The target is a HAD family hydrolase from Gammaproteobacteria.

Target sequence: MIVLSPDSLNEIYARHLDWYPAIANPQSPPEFVDGLKDIMKQFDLILLDSYGVLCRGSTPIDGAAEAIQQLRESNIPFCVVSNDTLTNHSVAAEKYQARGFDFSGDEVLTSLDITEQYLNTLTNKGNIGVIAPLEHPSNHLLEGMIRLNGCNGEIPGEVDTLLFLTGAGWTAKMQENLANSANGRQFNLVVGNPDIGAPHGDHVTATPGYFLADLVEQTAQKAKPILFGKPDSSIFSMVIKQHQITDPSRVLMVGDTLYTDILGGNAMGFKTLLLQCGVYQNEDIMKVIADTGISPHYIAPSL

Starting binder sequence: MRRLTPAERQQRRADDAADSTIRLLERLGGDEAFQLLLYESALRRPGMSPETRARLDAAHAEAVERARR

A model of the two together, with the target as the first chain:
Amino acid sequence: MIVLSPDSLNEIYARHLDWYPAIANPQSPPEFVDGLKDIMKQFDLILLDSYGVLCRGSTPIDGAAEAIQQLRESNIPFCVVSNDTLTNHSVAAEKYQARGFDFSGDEVLTSLDITEQYLNTLTNKGNIGVIAPLEHPSNHLLEGMIRLNGCNGEIPGEVDTLLFLTGAGWTAKMQENLANSANGRQFNLVVGNPDIGAPHGDHVTATPGYFLADLVEQTAQKAKPILFGKPDSSIFSMVIKQHQITDPSRVLMVGDTLYTDILGGNAMGFKTLLLQCGVYQNEDIMKVIADTGISPHYIAPSL
Amino acid sequence: MRRLTPAERQQRRADDAADSTIRLLERLGGDEAFQLLLYESALRRPGMSPETRARLDAAHAEAVERARR
Repeated sequence: MIVLSPDSLNEIYARHLDWYPAIANPQSPPEFVDGLKDIMKQFDLILLDSYGVLCRGSTPIDGAAEAIQQLRESNIPFCVVSNDTLTNHSVAAEKYQARGFDFSGDEVLTSLDITEQYLNTLTNKGNIGVIAPLEHPSNHLLEGMIRLNGCNGEIPGEVDTLLFLTGAGWTAKMQENLANSANGRQFNLVVGNPDIGAPHGDHVTATPGYFLADLVEQTAQKAKPILFGKPDSSIFSMVIKQHQITDPSRVLMVGDTLYTDILGGNAMGFKTLLLQCGVYQNEDIMKVIADTGISPHYIAPSL
Repeated sequence: MRRLTPAERQQRRADDAADSTIRLLERLGGDEAFQLLLYESALRRPGMSPETRARLDAAHAEAVERARR
């Protein structure tokens, strides 16, 4: 398990800005509001991050379930948009139901859903080396690939595509072996979970985006990565297509992370709401906005 | 053969990156809608040389035309 500082996370994003959409900040400074209820009626669709918005780990955040009920009472559609690569929309919905959120599968979209769509376009997966635990909940999707975890991180010669999917069980030794065996070779880079880090207790642990960045910084890869999660437009384009949105300015992306939720939402032409209760809960939010150069339309303490 | 200038090396890297991206996106099979989503994603990225953008625009336009057939 690799532990990161919050400053470390933002520095890594900043070194790789050409992997992500161009920054497209609002023209005005952010407006502080009390919660989602103050602005939700302006929108045809509310997109919600999970961690730092609805839950902290498996524990619901106070007030989150009430906010969802308010959306339902106002007949405002919503969808959880998560960089989760362990569960597809259906299994994730069951996970959220166990936490007290009455979501259907139609109200969730995950990076695994996008990854599955990619994998379904392939006739042969034998050239793909995947970073994913040997006991992945969706192992059937990974059949035919080479599980790099089972190779102690070494990349077999037939691999020409690396899939950075799920960081559970990936060790520092595996990462060292990955980088060593990648030296002098070129790969297509495909990323299921582009997050650099994720909260784990009072730490931030490295996620597949971190291992991608570490590999690219150690080797001279020519290809730019293809990302199946926030802040990339592919996951956002999928959800607004599913909801038949024609005016992106009537979509609100609610999240806790500037480099994913806010950057991606702004780039899509959505409005964005940054919550203080998530990853920046111990930070001066205006300083973080200034330091990153990424700004939301709205700021609230929580949903 | 003469050595490439720094500008010529940078241009070759941009051409190589565009070619690699296009090839990966085209290997996504016959799901033209998914390919279009990924081309649009690539075109949103900053710092792209005008030549690299032109190559991606052309590939995107060709993918749009394929999707109409």

All structures and binding outcomes here are computed predictions, with no affinity measurements behind them.

## Step 1: Positions 34 and 41

What does p.Phe34Leu + p.Ser41Leu do in the binder's second helix?

Prediction: The pair is predicted to destabilize the complex, so the starting binder remains the parent sequence. Binder Phe34 rests against target Ile114, Gln117, Tyr118 and Phe228, while binder Ser41 hydrogen-bonds to target Asp232. The variant cannot be placed reliably, perhaps for want of the ring, the hydroxyl or both.

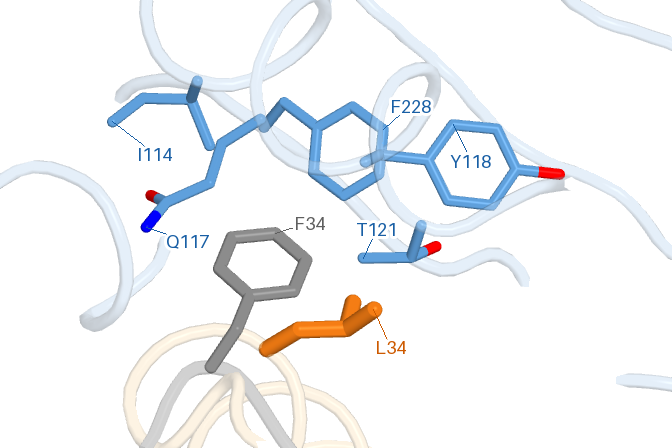
Edit p.Phe34Leu is overlaid on the parent pose, old side chain gray and new orange, with target residues including Tyr118 and Phe228 in blue. Only one of the repeated predictions is pictured each time, with dashes for its possible hydrogen bonds; the text counts only contacts that most of the models share.

## Step 2: Positions 37 and 44

How does p.Leu37Val + p.Arg44Lys fare in the same helix?

Prediction: The predicted effect is negative. Binder Leu37 only grazes target Ser233, Ser237 and Met238; binder Arg44 lies against target Pro21 and Ser233 and shares a backbone hydrogen bond with Ala22. Both replacements are shorter and may lack reach, though their contacts are uncertain.

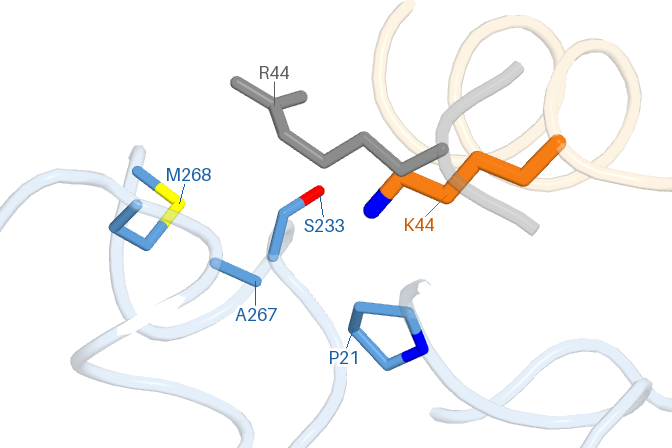
Edit p.Arg44Lys is overlaid on the parent pose near target Pro21 and Ser233.

## Step 3: Positions 28 and 41

What follows from p.Leu28Phe + p.Ser41Ala?

Prediction: These edits are predicted to destabilize the complex, and no clear binding arrangement emerges. Leu28, in the loop after the binder's first helix, nestles against target Tyr118 and Thr121. Phenylalanine adds bulk there, while alanine removes the hydroxyl that could bond to target Asp232. Either might matter.

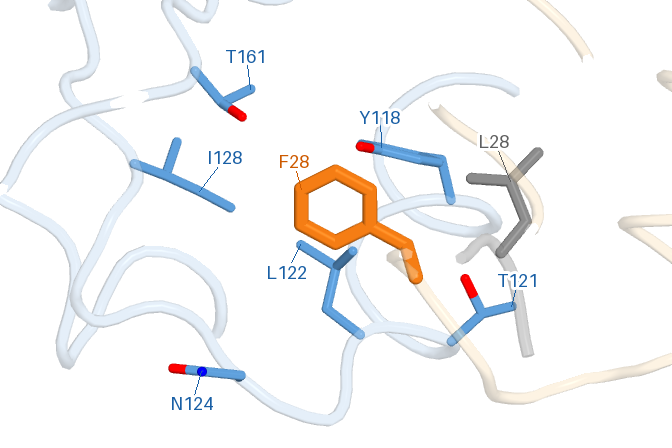
Edit p.Leu28Phe appears with target Tyr118, Thr121, Leu122 and Ile128.

## Step 4: Position 28

What does p.Leu28Phe do alone?

Prediction: On its own, its predicted effect is also negative. The binder's placement becomes uncertain, suggesting that a rigid ring suits the surface at target Tyr118 and Thr121 less well than leucine does.

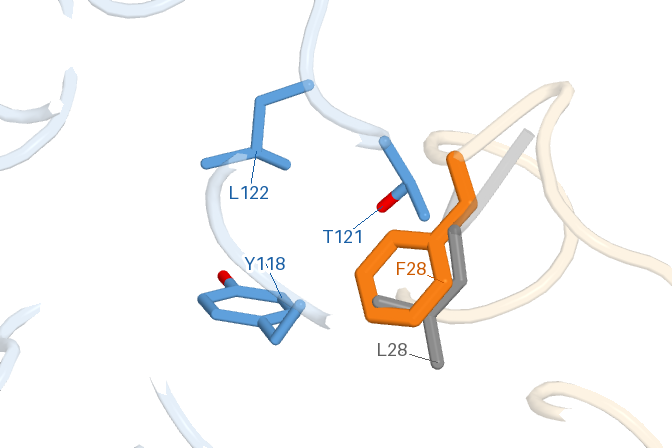
Edit p.Leu28Phe appears with target Tyr118, Thr121 and Leu122.

## Step 5: Positions 25 and 31

How does the complex respond to p.Leu25Trp + p.Asp31Gln?

Prediction: Destabilization is predicted. In the binder, first-helix Leu25 touches target Ile226, and loop residue Asp31 touches target Thr121. Tryptophan may be too large, or the lost charge may matter; the variant gives no dependable contacts to settle this.

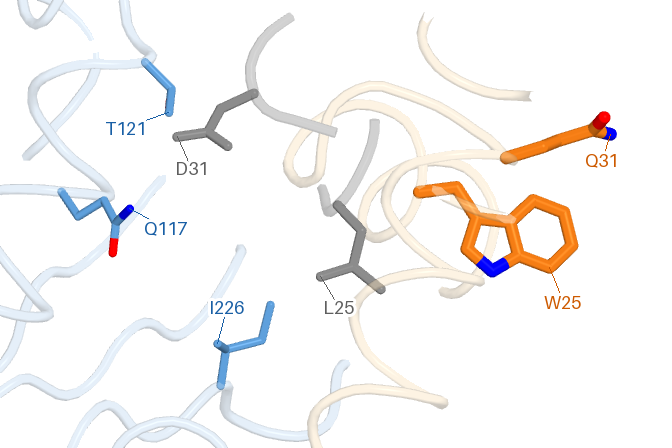
Edits p.Leu25Trp + p.Asp31Gln are overlaid on the parent pose near target Gln117, Thr121 and Ile226.

## Step 6: Position 45

What happens with p.Arg45Asn, in the loop after the binder's second helix?

Prediction: The edit has a negative predicted effect. Binder Arg45 hydrogen-bonds to the backbone of target Pro225. Asparagine can also donate hydrogen bonds but is shorter and uncharged, which may explain why the variant finds no convincing fit.

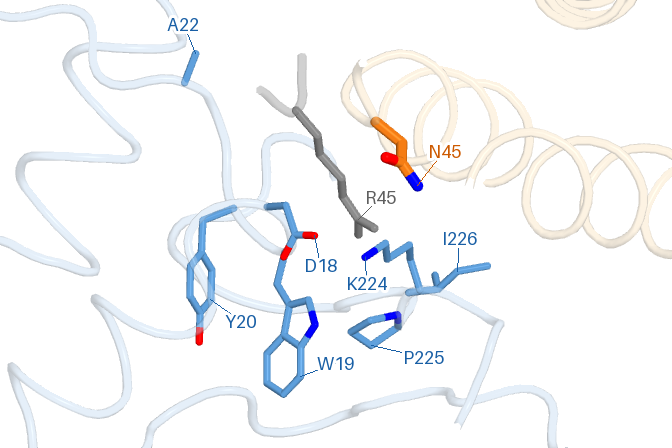
Edit p.Arg45Asn is overlaid on the parent pose near target Trp19, Tyr20 and Pro225.

## Step 7: Positions 45 and 50

What is the effect of p.Arg45Phe + p.Pro50Asn?

Prediction: Together they are predicted to destabilize the complex, leaving its geometry unclear. A phenyl ring cannot replace arginine's hydrogen bond to target Pro225. Binder Pro50, in the third helix, has no consistent target contact, but replacing it could alter the fold.

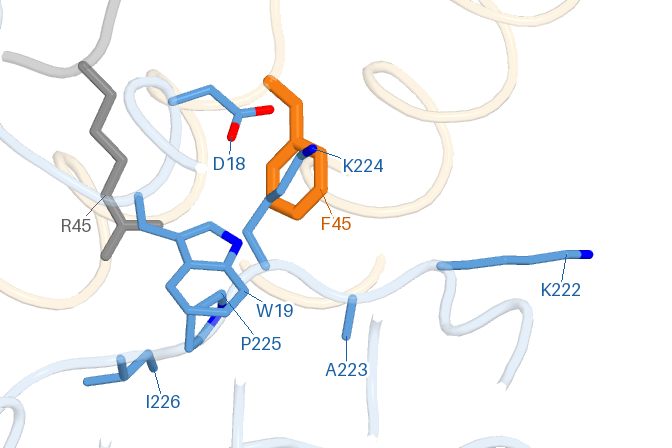
Edit p.Arg45Phe is overlaid on the parent pose near target Lys224 and Pro225.

## Step 8: Positions 27 and 46

How does p.Arg27Gln + p.Pro46Arg fare?

Prediction: The predicted effect is strongly positive, and this variant becomes the parent sequence. In the binder's first helix, position 27 trades a salt bridge with target Asp160 and a hydrogen bond to Thr161 for hydrogen bonds from its backbone to target Thr123. Binder loop residue Pro46 leans on target Asp18 and Ala22, whereas its replacement has no lasting partner.

The binder also shifts. Its Arg13 now meets target Asp18, its Asp16 meets target Lys224, and its Ser20 hydrogen-bonds to that lysine's backbone. Binder Leu24, Phe34 and Leu38 lose contact with target Asn188, Ile114 and Phe228, respectively. Removing proline may free the loop to permit this shift, but this step cannot separate the edits.

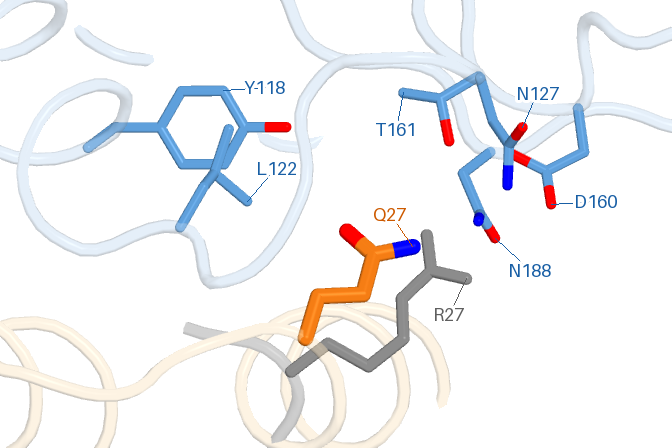
Edit p.Arg27Gln appears with target Leu122, Asp160 and Thr161.

## Step 9: Position 34

What does p.Phe34Asn do to the new parent sequence?

Prediction: It is predicted to destabilize the complex greatly. Binder Phe34 sits against target Gln117, Tyr118 and Phe228. A small polar amide probably covers this largely aromatic patch poorly, and no reliable placement results.

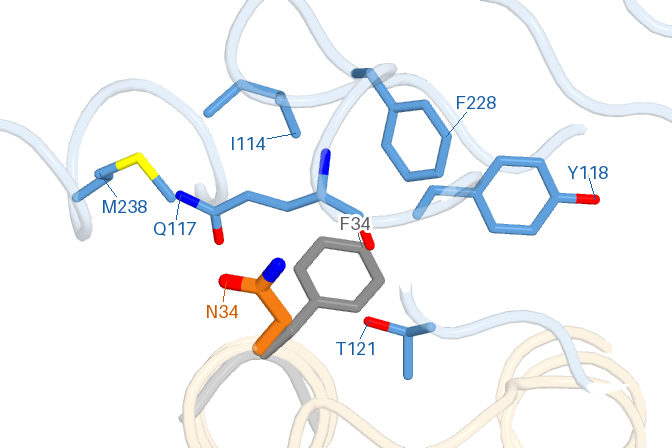
Edit p.Phe34Asn is overlaid on the parent pose near target Gln117, Tyr118 and Phe228.

## Step 10: Positions 20 and 41

What comes of p.Ser20Ile + p.Ser41Phe?

Prediction: A large negative effect is predicted. Binder Ser20 bonds to the backbone of target Lys224 and touches Ile226; binder Ser41 now hydrogen-bonds to target Ser233. The new contacts are unresolved, but both replacements lack a hydroxyl and could crowd these spots.

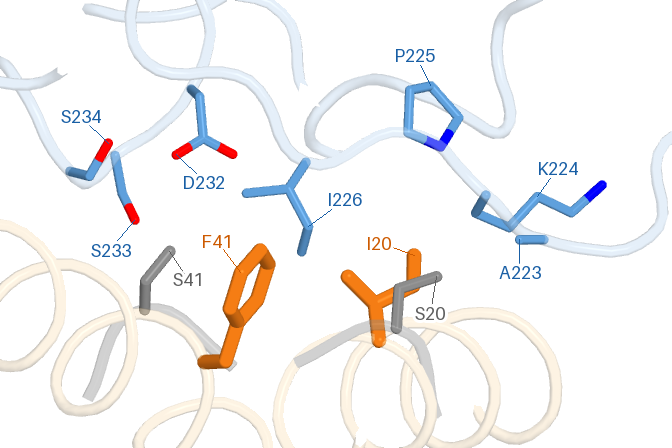
Edits p.Ser20Ile + p.Ser41Phe are overlaid on the parent pose near target Lys224, Ile226 and Ser233.

## Step 11: Positions 44 and 45

How does p.Arg44Thr + p.Arg45Ile compare with the parent sequence?

Prediction: The pair is predicted to destabilize the complex severely. Binder Arg44 now lies against target Met268, and binder Arg45 hydrogen-bonds to the backbone of target Trp19 and Tyr20. Short, branched side chains may fail to span these gaps, although the variant's position is too uncertain to tell.

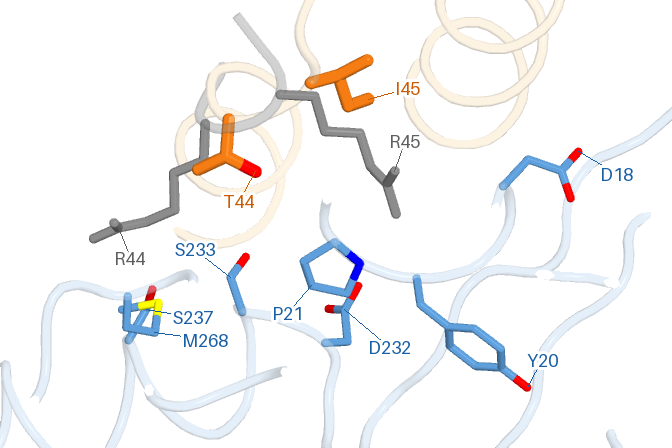
Edits p.Arg44Thr + p.Arg45Ile appear with target Tyr20, Ser233 and Met268.

## Step 12: Position 28

What happens with p.Leu28Val?

Prediction: Its predicted effect is strongly negative, with no well-defined bound arrangement. Binder Leu28 fits against target Tyr118, Thr121 and Leu122. Since smaller valine and, earlier, larger phenylalanine both fare worse, shape seems to matter beyond hydrophobicity.

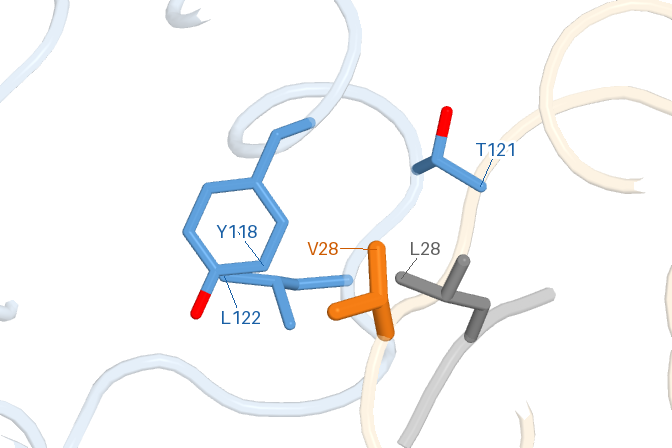
Edit p.Leu28Val is overlaid on the parent pose near target Tyr118, Thr121 and Leu122.

## Step 13: Positions 24 and 30

What follows from p.Leu24Phe + p.Gly30Leu?

Prediction: Substantial destabilization is predicted. The binder's first-helix Leu24 contacts target Tyr118 and Ile226, while its Gly30 just brushes target Thr121. The ring may crowd the interface, or the loop may need glycine's flexibility; no trustworthy pose distinguishes these explanations.

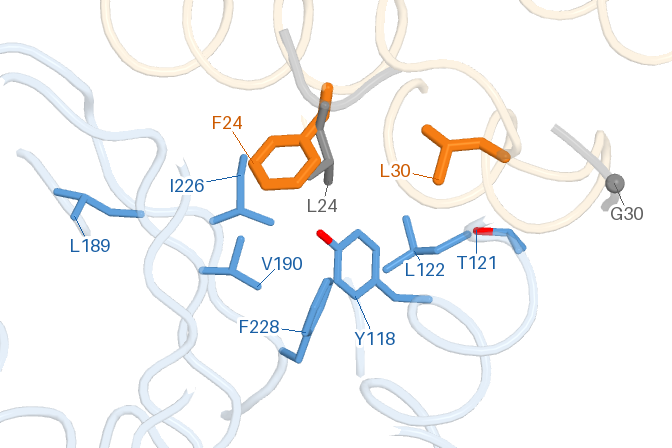
Edits p.Leu24Phe + p.Gly30Leu appear with target Tyr118, Thr121 and Ile226.

## Step 14: Position 23

What does p.Arg23Lys do in the binder's first helix?

Prediction: Although the charge is kept, the predicted effect is strongly negative. Binder Arg23 hydrogen-bonds to target Asn188. Lysine's contacts cannot be assigned, but it may lack the reach and bonding geometry of arginine's flat guanidinium group.

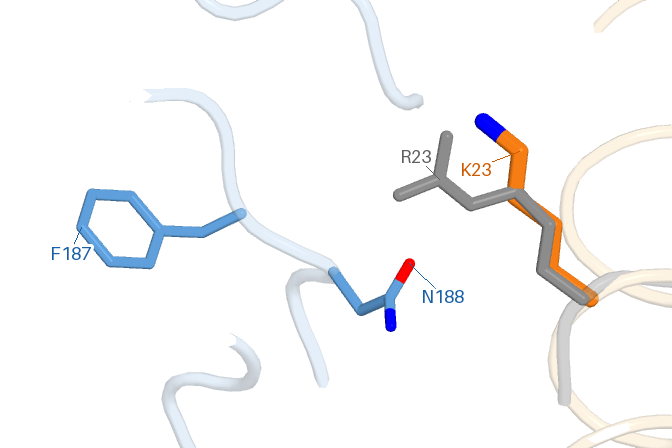
Edit p.Arg23Lys is overlaid on the parent pose near target Phe187 and Asn188.

## Step 15: Position 27

How does the complex respond to p.Gln27Arg?

Prediction: This reversal is predicted to stabilize the complex, and it is kept. Binder Arg27 retains the backbone-mediated hydrogen bonds to target Thr123 and regains the salt bridge with target Asp160. That charge pairing, unavailable to glutamine, probably explains the gain.

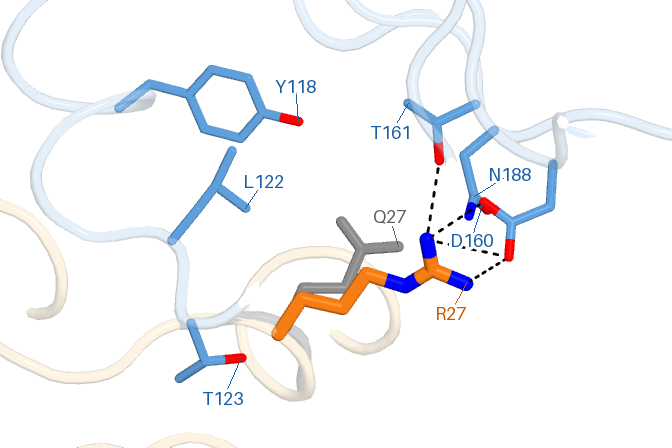
Edit p.Gln27Arg appears with target Thr123, Asp160 and Thr161.

## What the predictions favor

The best design overall comes from step 15: MRRLTPAERQQRRADDAADSTIRLLERLGGDEAFQLLLYESALRRRGMSPETRARLDAAHAEAVERARR

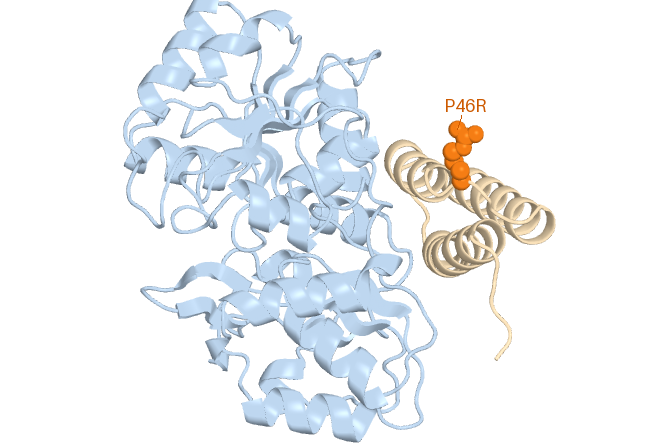
The whole final complex shows the target in pale blue and the binder in pale orange, with the side chain that differs from the start as orange spheres.

Only p.Pro46Arg separates this design from the start, so that edit accounts for the large predicted stabilization. Binder Arg46 has no persistent target contact, suggesting an indirect benefit through loop shape or binder placement.

The predictions favor a hydrophobic center on the binder: aromatic Phe34 and leucines at 24 and 28, gathered around target Tyr118 and reaching Thr121, Ile226 and Phe228. Around it, they favor binder arginines at 23 for target Asn188, at 27 for target Asp160, and at 45 for the target backbone at Trp19 and Tyr20.

Binder Ser20 and Ser41 add compact hydrogen-bonding groups, and binder Leu37 and Arg44 lie against target Met238 and Met268, respectively, though these positions are tested only in paired edits. Binder Glu40, never edited, forms a modelled salt bridge with target Lys241.

In the binder, the predictions argue against proline at 46, resizing Leu28, a small polar residue at 34, and shortening the arginines that reach the target.